Single mutations in a nanobody against a bacterial UPF0033 domain-containing protein

The target is a UPF0033 domain-containing protein from the Terrabacteria group, and the sequence shown may be one domain of it.

Target sequence: MQIVDARGLSCPEPAMMAYDALEEFPNEPVKILVSNATSKVNVSEVARRKRREVTVERDGDDFVIIVQ

Starting nanobody: QVQLQESGGGLVQAGGSLRLSCAASGNIDEYTFFGWYRQAPGKEREFVAGIFRGSTSYADSVKGRFTISRDNAKNTVYLQMNSLKPEDTAVYYCAALALARAKLYWGQGTQVTVSS

Co-folded model of the target and the binder:
């Protein structure tokens, strides 16, 4: 599983990082870490528009987005 | 469906300043993220700065020296680059992520050369 750590980064950087990772790993699970709800929504939308399955979990105040 | 045209690059001495512009046209909606990337010879393209509405983000290497801004009426994004260093020498690309389409658009790039 590929891991993208975008915690502490502000919009729009986490979404752009997510886009790049999903282009590089189109057929592998990707875990994306973000620190705010805005990034969680944006990253999830990138993944869904790329037709990937998205699961979101919390880790304290952070969000873990699993893209399959 | 999104076209990006950069301008403002050139040759400048270390410590100097440049302002890059990126004119955007086409299907620009409220969920379009803009950013600047750069690529030095022999290196991978790297993120420099991004903007969405009032939210901005910067690579650590440029914080405090570069400022990204946007004129929404003109659909133009700017990168003000101050205190330039030779390490900032690269081709600078404007990028637009159309979130609703999950599509990243690129300009053709503008060369910035910083001499010592």
């Amino acid at each position: 599983m590929q891991i993208v750590d975008a915690r502490g980064l502000s919009c729009p950087e986490p979404a752009m990082m997510a886009y790049d990772a999903l282009e590089e790993f189109p057929n592998e699970p990707v875990k994306i870490l973000v620190s705010n709800a805005t990034s969680k929504v944006n990253v999830s939308e990138v993944a869904r528009r790329k037709r990937r399955e998205v699961t979101v979990e919390r880790d304290g105040d952070d969000f873990v987005i699993i893209v399959q | 469906q999104v076209q990006l045209q950069e301008s403002g690059g050139g040759l400048v001495q270390a410590g100097g300043s440049l302002r890059l512009s990126c004119a955007a046209s086409g299907n620009i909606d409220e969920y379009t993220f803009f950013g600047w990337y750069r690529q030095a010879p022999g290196k991978e393209r790297e993120f420099v700065a991004g903007i969405f509405r009032g939210s901005t983000s910067y690579a650590d290497s440029v914080k405090g020296r570069f400022t990204i801004s946007r004129d929404n009426a003109k659909n133009t994004v700017y990168l003000q680059m101050n205190s330039l260093k030779p390490e900032d020498t690269a081709v600078y690309y404007c990028a637009a992520l159309a979130l609703a389409r999950a599509k990243l658009y690129w300009g053709q790039g503008t060369q910035v050369t910083v001499s010592s």

The structures described here, and every statement about better or worse binding, come from computation and not from laboratory measurement. Residues are numbered sequentially along each chain, not by an antibody numbering scheme.

The first mutant carried F33P, in CDR1 of the nanobody. It is disfavored by the calculation, so the starting design remained the running best. F33 had rested against the target's P12, A15 and N42. With P33, the model did not settle on a placement that can be trusted, so the new contacts are unknown. Proline restricts the backbone as well as removing the aromatic ring, and either change may have contributed.

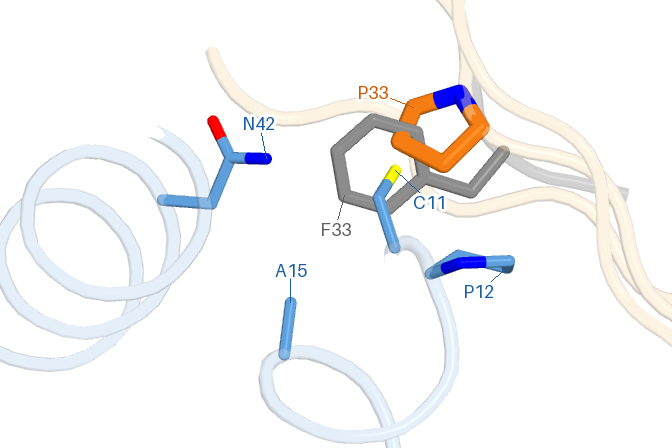
Close-up of F33P, with the old side chain in gray, the new one in orange and the target's C11, P12, A15 and N42 in blue. In every panel, a dashed line is a polar contact in that particular model; the text follows the consensus of the predictions, so the two can differ.

The next mutant carried K103R, in CDR3. It ranks about level with the running best, which was left unchanged. K103 had only a slight contact with the target's Y19, and R103 had much the same. Both side chains are long and positively charged, which probably explains why so little changed.

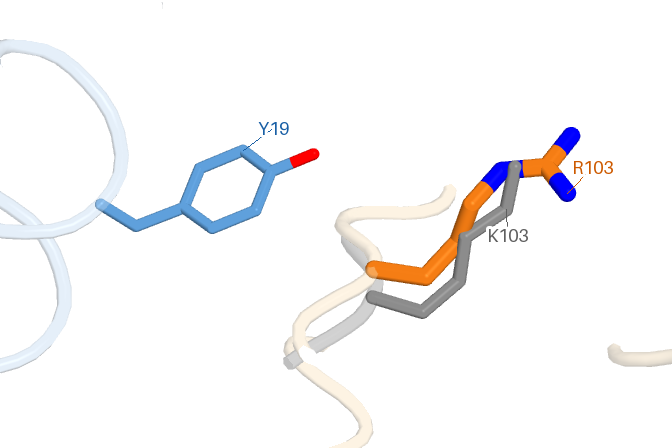
Close-up of K103R beside the target's Y19.

Next came G50S, in CDR2. Its predicted affinity decreases, and the running best stayed as it was. G50 lay near the target's P12 with only a marginal contact. The model gave no reliable placement for S50, so its contacts cannot be read. Glycine has no side chain, and one possible reason for the result is that even a small addition is poorly accommodated here.

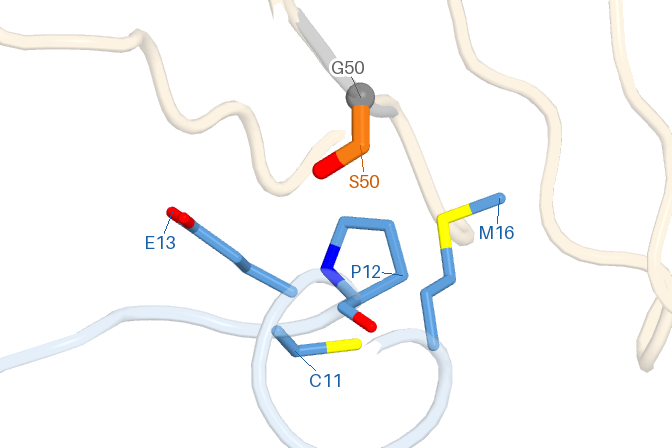
Close-up of G50S, with the mutant laid onto the earlier design's pose and the target's C11, P12, E13 and M16 drawn.

The following mutant carried A100Q, in CDR3. It is favored by the calculation and became the new running best. Before and after the mutation, the backbone of residue 100 made a hydrogen bond to the target's R49, so that contact does not explain the gain. Glutamine does bring a longer, polar side chain to a place near charged target residues, which may suit it better than alanine's small methyl group.

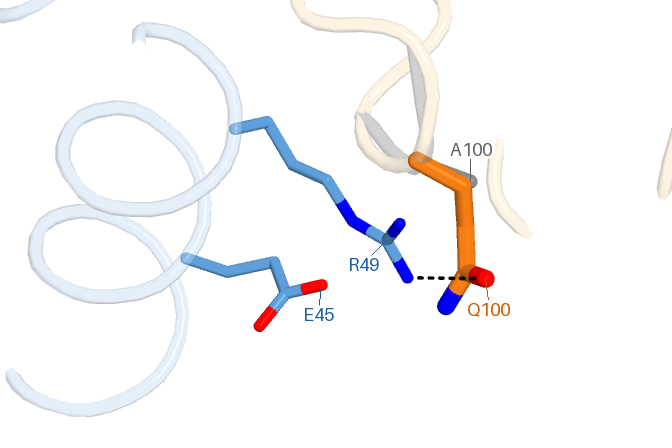
Close-up of A100Q beside the target's E45 and R49.

A102S, also in CDR3, was tried on this updated design. It ranks far lower, and the running best was kept. A102 had packed against the target's R49, whereas S102 came without a dependable modelled position. Serine is close to alanine in size but adds a polar hydroxyl, so the loss may reflect a preference for a small nonpolar group. The contacts alone cannot confirm that.

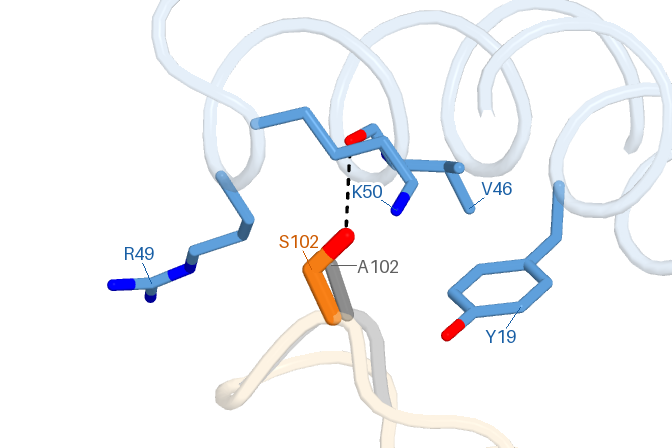
Close-up of A102S with the target's Y19, V46, R49 and K50.

Y31I, in CDR1, was the next mutation. It is strongly disfavored by the calculation and was not carried forward. Y31 had no lasting contact with the target, and the placement of I31 was too uncertain to interpret. The mutation removes an aromatic ring and a hydroxyl, but the contacts do not show why that should matter so much. An effect within the nanobody itself is possible, though unproven.

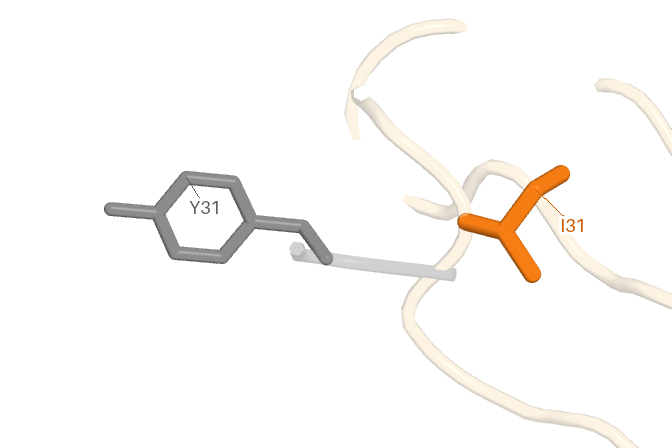
Close-up of Y31I, with the mutant laid onto the earlier design's pose and no target residue near enough to be drawn.

The next mutant carried T56P, in CDR2. Its predicted affinity decreases sharply, and the running best did not change. T56 had only light contact with the target's S10 and C11, and the model offered no trustworthy position for P56. Since little direct contact was at stake, the rigidity of proline within the loop is a plausible cause.

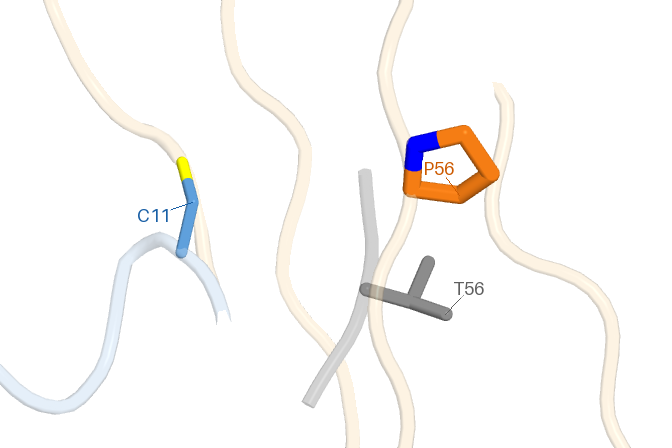
Close-up of T56P beside the target's C11.

S55N, a neighboring mutation in CDR2, followed. It is predicted to impair binding, and the running best was retained. The side chain of S55 had made a hydrogen bond to the backbone of the target's C11 and had also packed against that residue. N55 kept no steady contact with the target. Asparagine is polar too, so polarity alone seems insufficient; its larger size may fit less well.

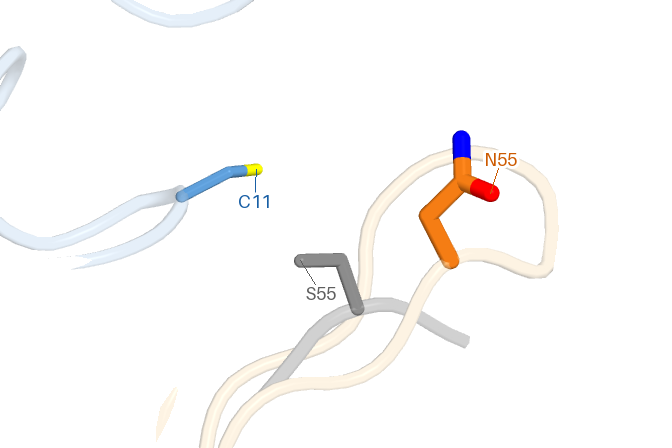
Close-up of S55N beside the target's C11.

Q100V was then tried in CDR3, at the position already changed from alanine. The mutant ranks lower, so Q100 stayed in the running best. The backbone hydrogen bond from Q100 to the target's R49 was gone, and V100 had just a faint contact with R49. Valine is nonpolar, and this fits the idea that a polar side chain is better suited to these charged surroundings.

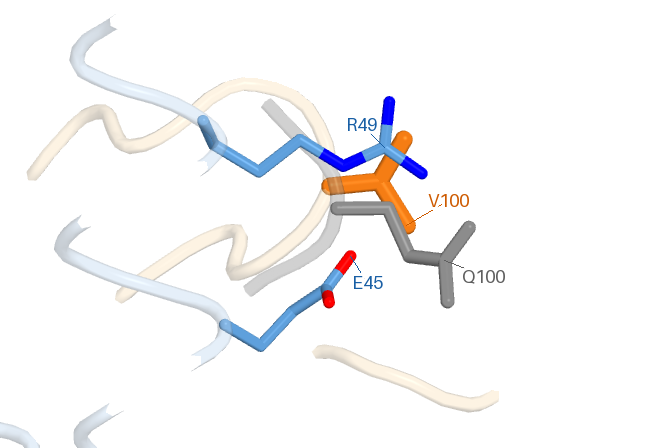
Close-up of Q100V beside the target's E45 and R49.

F33A returned to position 33 in CDR1. It is strongly favored by the calculation and became the new running best. F33 had packed against the target's P12, A15 and N42, while A33 kept only the contact with P12. Elsewhere, the nanobody's F47 gained packing on the target's M16 and A102 gained packing on V46, while L99 lost its contact with E45. The smaller side chain may have let the surrounding interface settle differently. The poor result with P33 shows that losing the phenylalanine was not enough by itself.

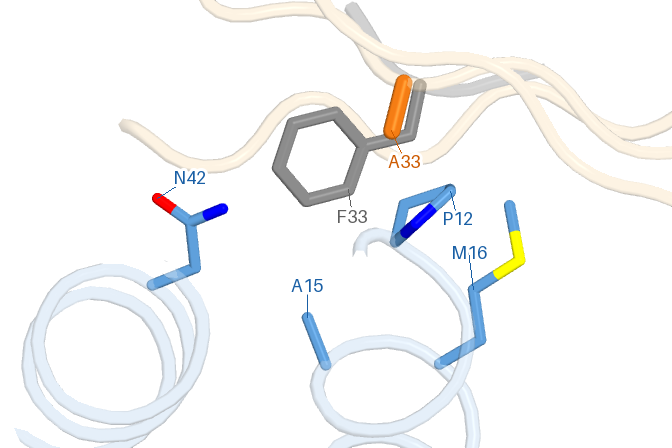
Close-up of F33A with the target's P12, A15, M16 and N42.

L104K, in CDR3, was tested on that design. It is predicted to improve binding, and it too was carried forward. Both L104 and K104 packed against the target's Y19, and both made a backbone hydrogen bond to it. What K104 added was a salt bridge with the target's D20. A positive charge facing a negative one is a likely reason for the gain.

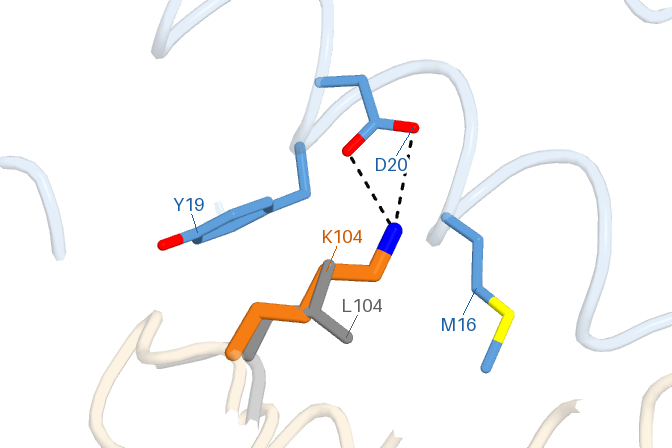
Close-up of L104K with the target's M16, Y19 and D20.

The next mutant carried R101K, in CDR3. Its predicted affinity is essentially unchanged, and the running best was kept. R101 and K101 each had only a slight contact with the target's R49. In the mutant, the side chain of the nanobody's S57 gained a hydrogen bond to the backbone of the target's S10, without a clear benefit in rank. The swap preserves the positive charge, which may be why it mattered little.

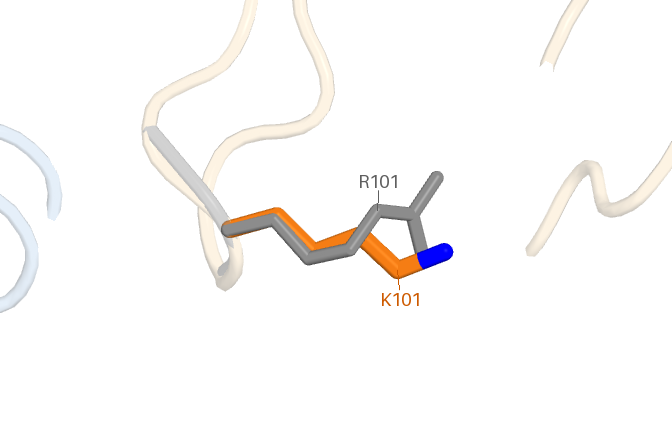
Close-up of R101K, with no target residue near enough to be drawn.

F34L, in CDR1, came next. It is disfavored by the calculation, so F34 was kept. F34 had touched the target's P12 and M16 lightly; L34 had only a light contact with M16. S57 again gained a hydrogen bond to the backbone of S10, yet the mutant still ranked lower. Leucine is nonpolar like phenylalanine but lacks the aromatic ring, which may matter here. Such weak contacts do not fully account for the result.

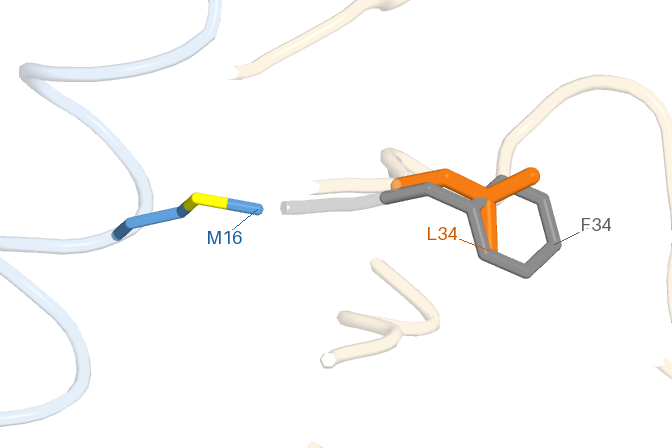
Close-up of F34L beside the target's M16.

The following mutant carried F52G, in CDR2. It ranks lower than the running best, which was not replaced. F52 had packed against the target's C11 and P12, while G52 had little more than a glancing contact with P12. The nanobody's S55 also lost its packing on C11, and Q100 lost its packing on E45. Removing a large aromatic side chain probably leaves this nonpolar patch poorly covered.

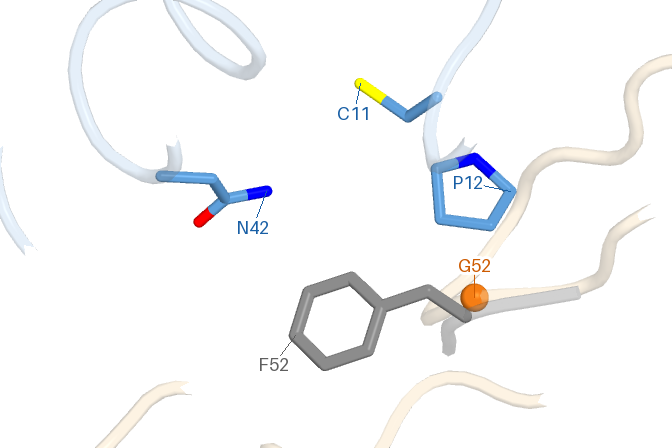
Close-up of F52G with the target's C11, P12 and N42.

S57R, in CDR2, was the next mutation. It is predicted to impair binding severely and was not carried forward. S57 had packed against the target's S10 and formed a hydrogen bond with E13. An arginine near an acidic residue might seem promising on charge alone, but R57 had no placement firm enough to show whether the two met. Arginine is much larger than serine, so crowding is one possible explanation.

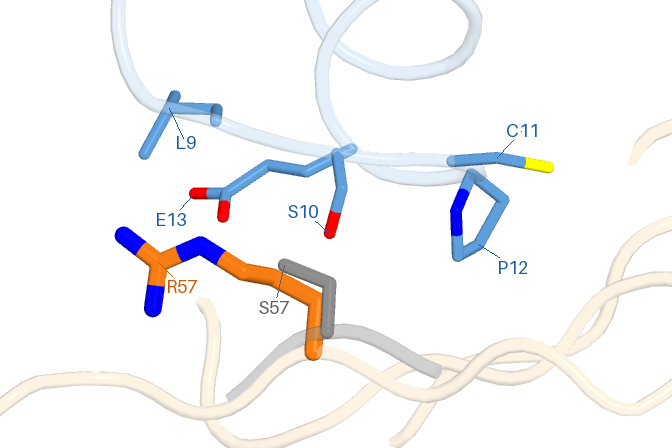
Close-up of S57R with the target's L9, S10, C11, P12 and E13.

Next was L99S, in CDR3. Predicted affinity falls steeply, and the running best was unchanged. L99 had packed against the target's N42. S99 made only slight contact with E45 and R49, and the nanobody's A102 lost its packing on V46. Serine is smaller and more polar than leucine, so the loss of nonpolar bulk is a reasonable explanation.

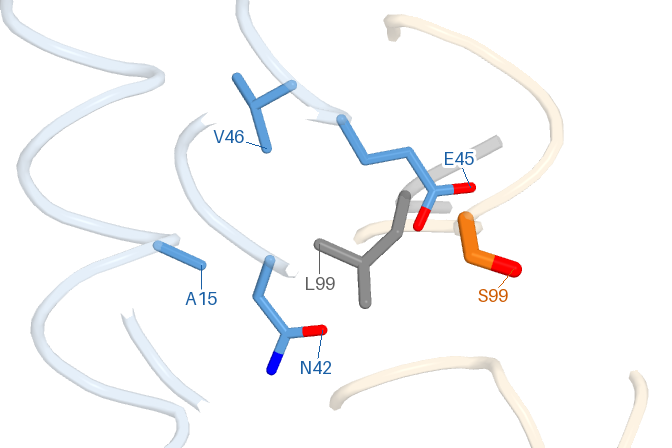
Close-up of L99S with the target's A15, N42, E45 and V46.

G50L then placed a larger side chain at position 50 in CDR2. It is strongly disfavored by the calculation, and G50 was retained. Glycine had touched the target's P12 only marginally, and the position modelled for L50 was not reliable. Serine had also ranked lower here. Together the results suggest that this site has little tolerance for a side chain, whether polar or nonpolar.

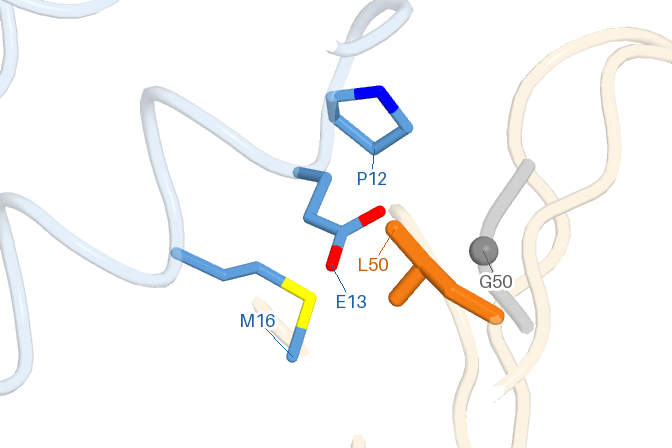
Close-up of G50L with the target's P12, E13 and M16.

Q100V was tried once more in CDR3, now in a design that also contained A33 and K104. It ranks far lower, and Q100 was kept. Q100 had packed against the target's E45 and made a backbone hydrogen bond to R49. V100 kept the hydrogen bond but lost the packing on E45, while A102 lost its contact with K50. The backbone bond was therefore not enough to preserve the predicted affinity. Again, a polar side chain appears to suit this site better than a nonpolar one.

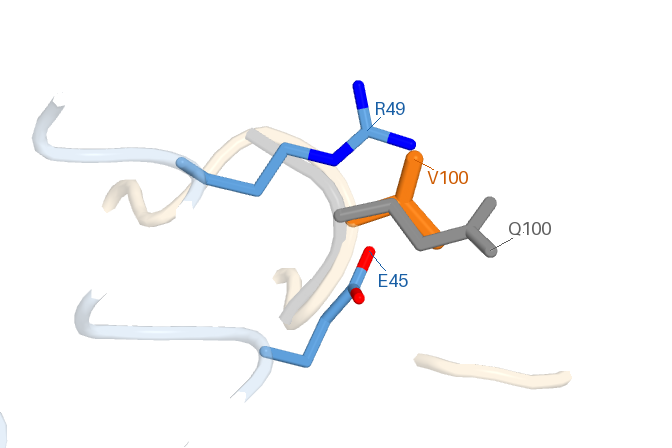
Close-up of Q100V, in the design with A33 and K104, beside the target's E45 and R49.

The overall best design carries F33A/A100Q/L104K and is predicted to bind far better than the starting nanobody.

Final nanobody: QVQLQESGGGLVQAGGSLRLSCAASGNIDEYTAFGWYRQAPGKEREFVAGIFRGSTSYADSVKGRFTISRDNAKNTVYLQMNSLKPEDTAVYYCAALALQRAKKYWGQGTQVTVSS

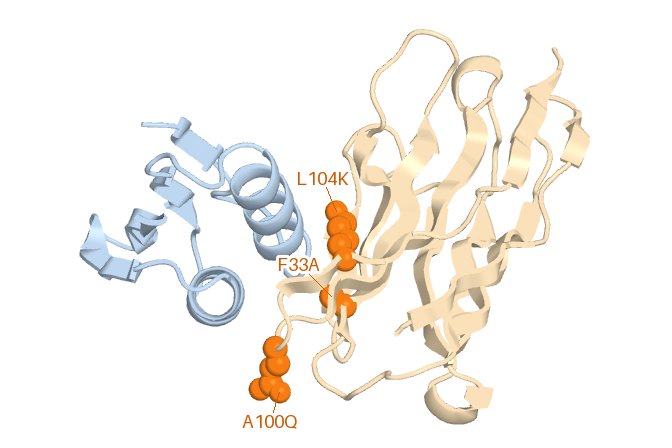
The whole final complex, with the target in pale blue, the nanobody in pale orange and the side chains that differ from the start as orange spheres.

What the predictions favor for this target is a mixed surface. Around the target's C11 and P12, they favor a large aromatic side chain at F52 and a small polar one at S55, whose side chain bonds to the backbone of C11. S57 plays a similar small, polar role beside S10 and E13. G50 is best left without a side chain, and proline is best avoided at positions 33 and 56. At position 33, alanine is preferred to both phenylalanine and proline.

In CDR3, L99 supplies nonpolar bulk near N42, while A102 offers a small nonpolar contact to V46, R49 and K50. Serine was disfavored at both positions. At position 100, glutamine ranks above alanine and valine, consistent with a polar side chain near E45 and R49. At position 104, lysine pairs with the acidic D20 while still packing on Y19. Exchanging lysine and arginine at 101 or 103 changes little, provided the positive charge remains.

Y31 and F34 also appear worth keeping, although their weak or absent target contacts leave the reason uncertain. Y37 and F47, in the framework, and L97, in CDR3, pack around the target's helical residues, including M16, but they were never varied, so their importance is only suggested by the modelled contacts.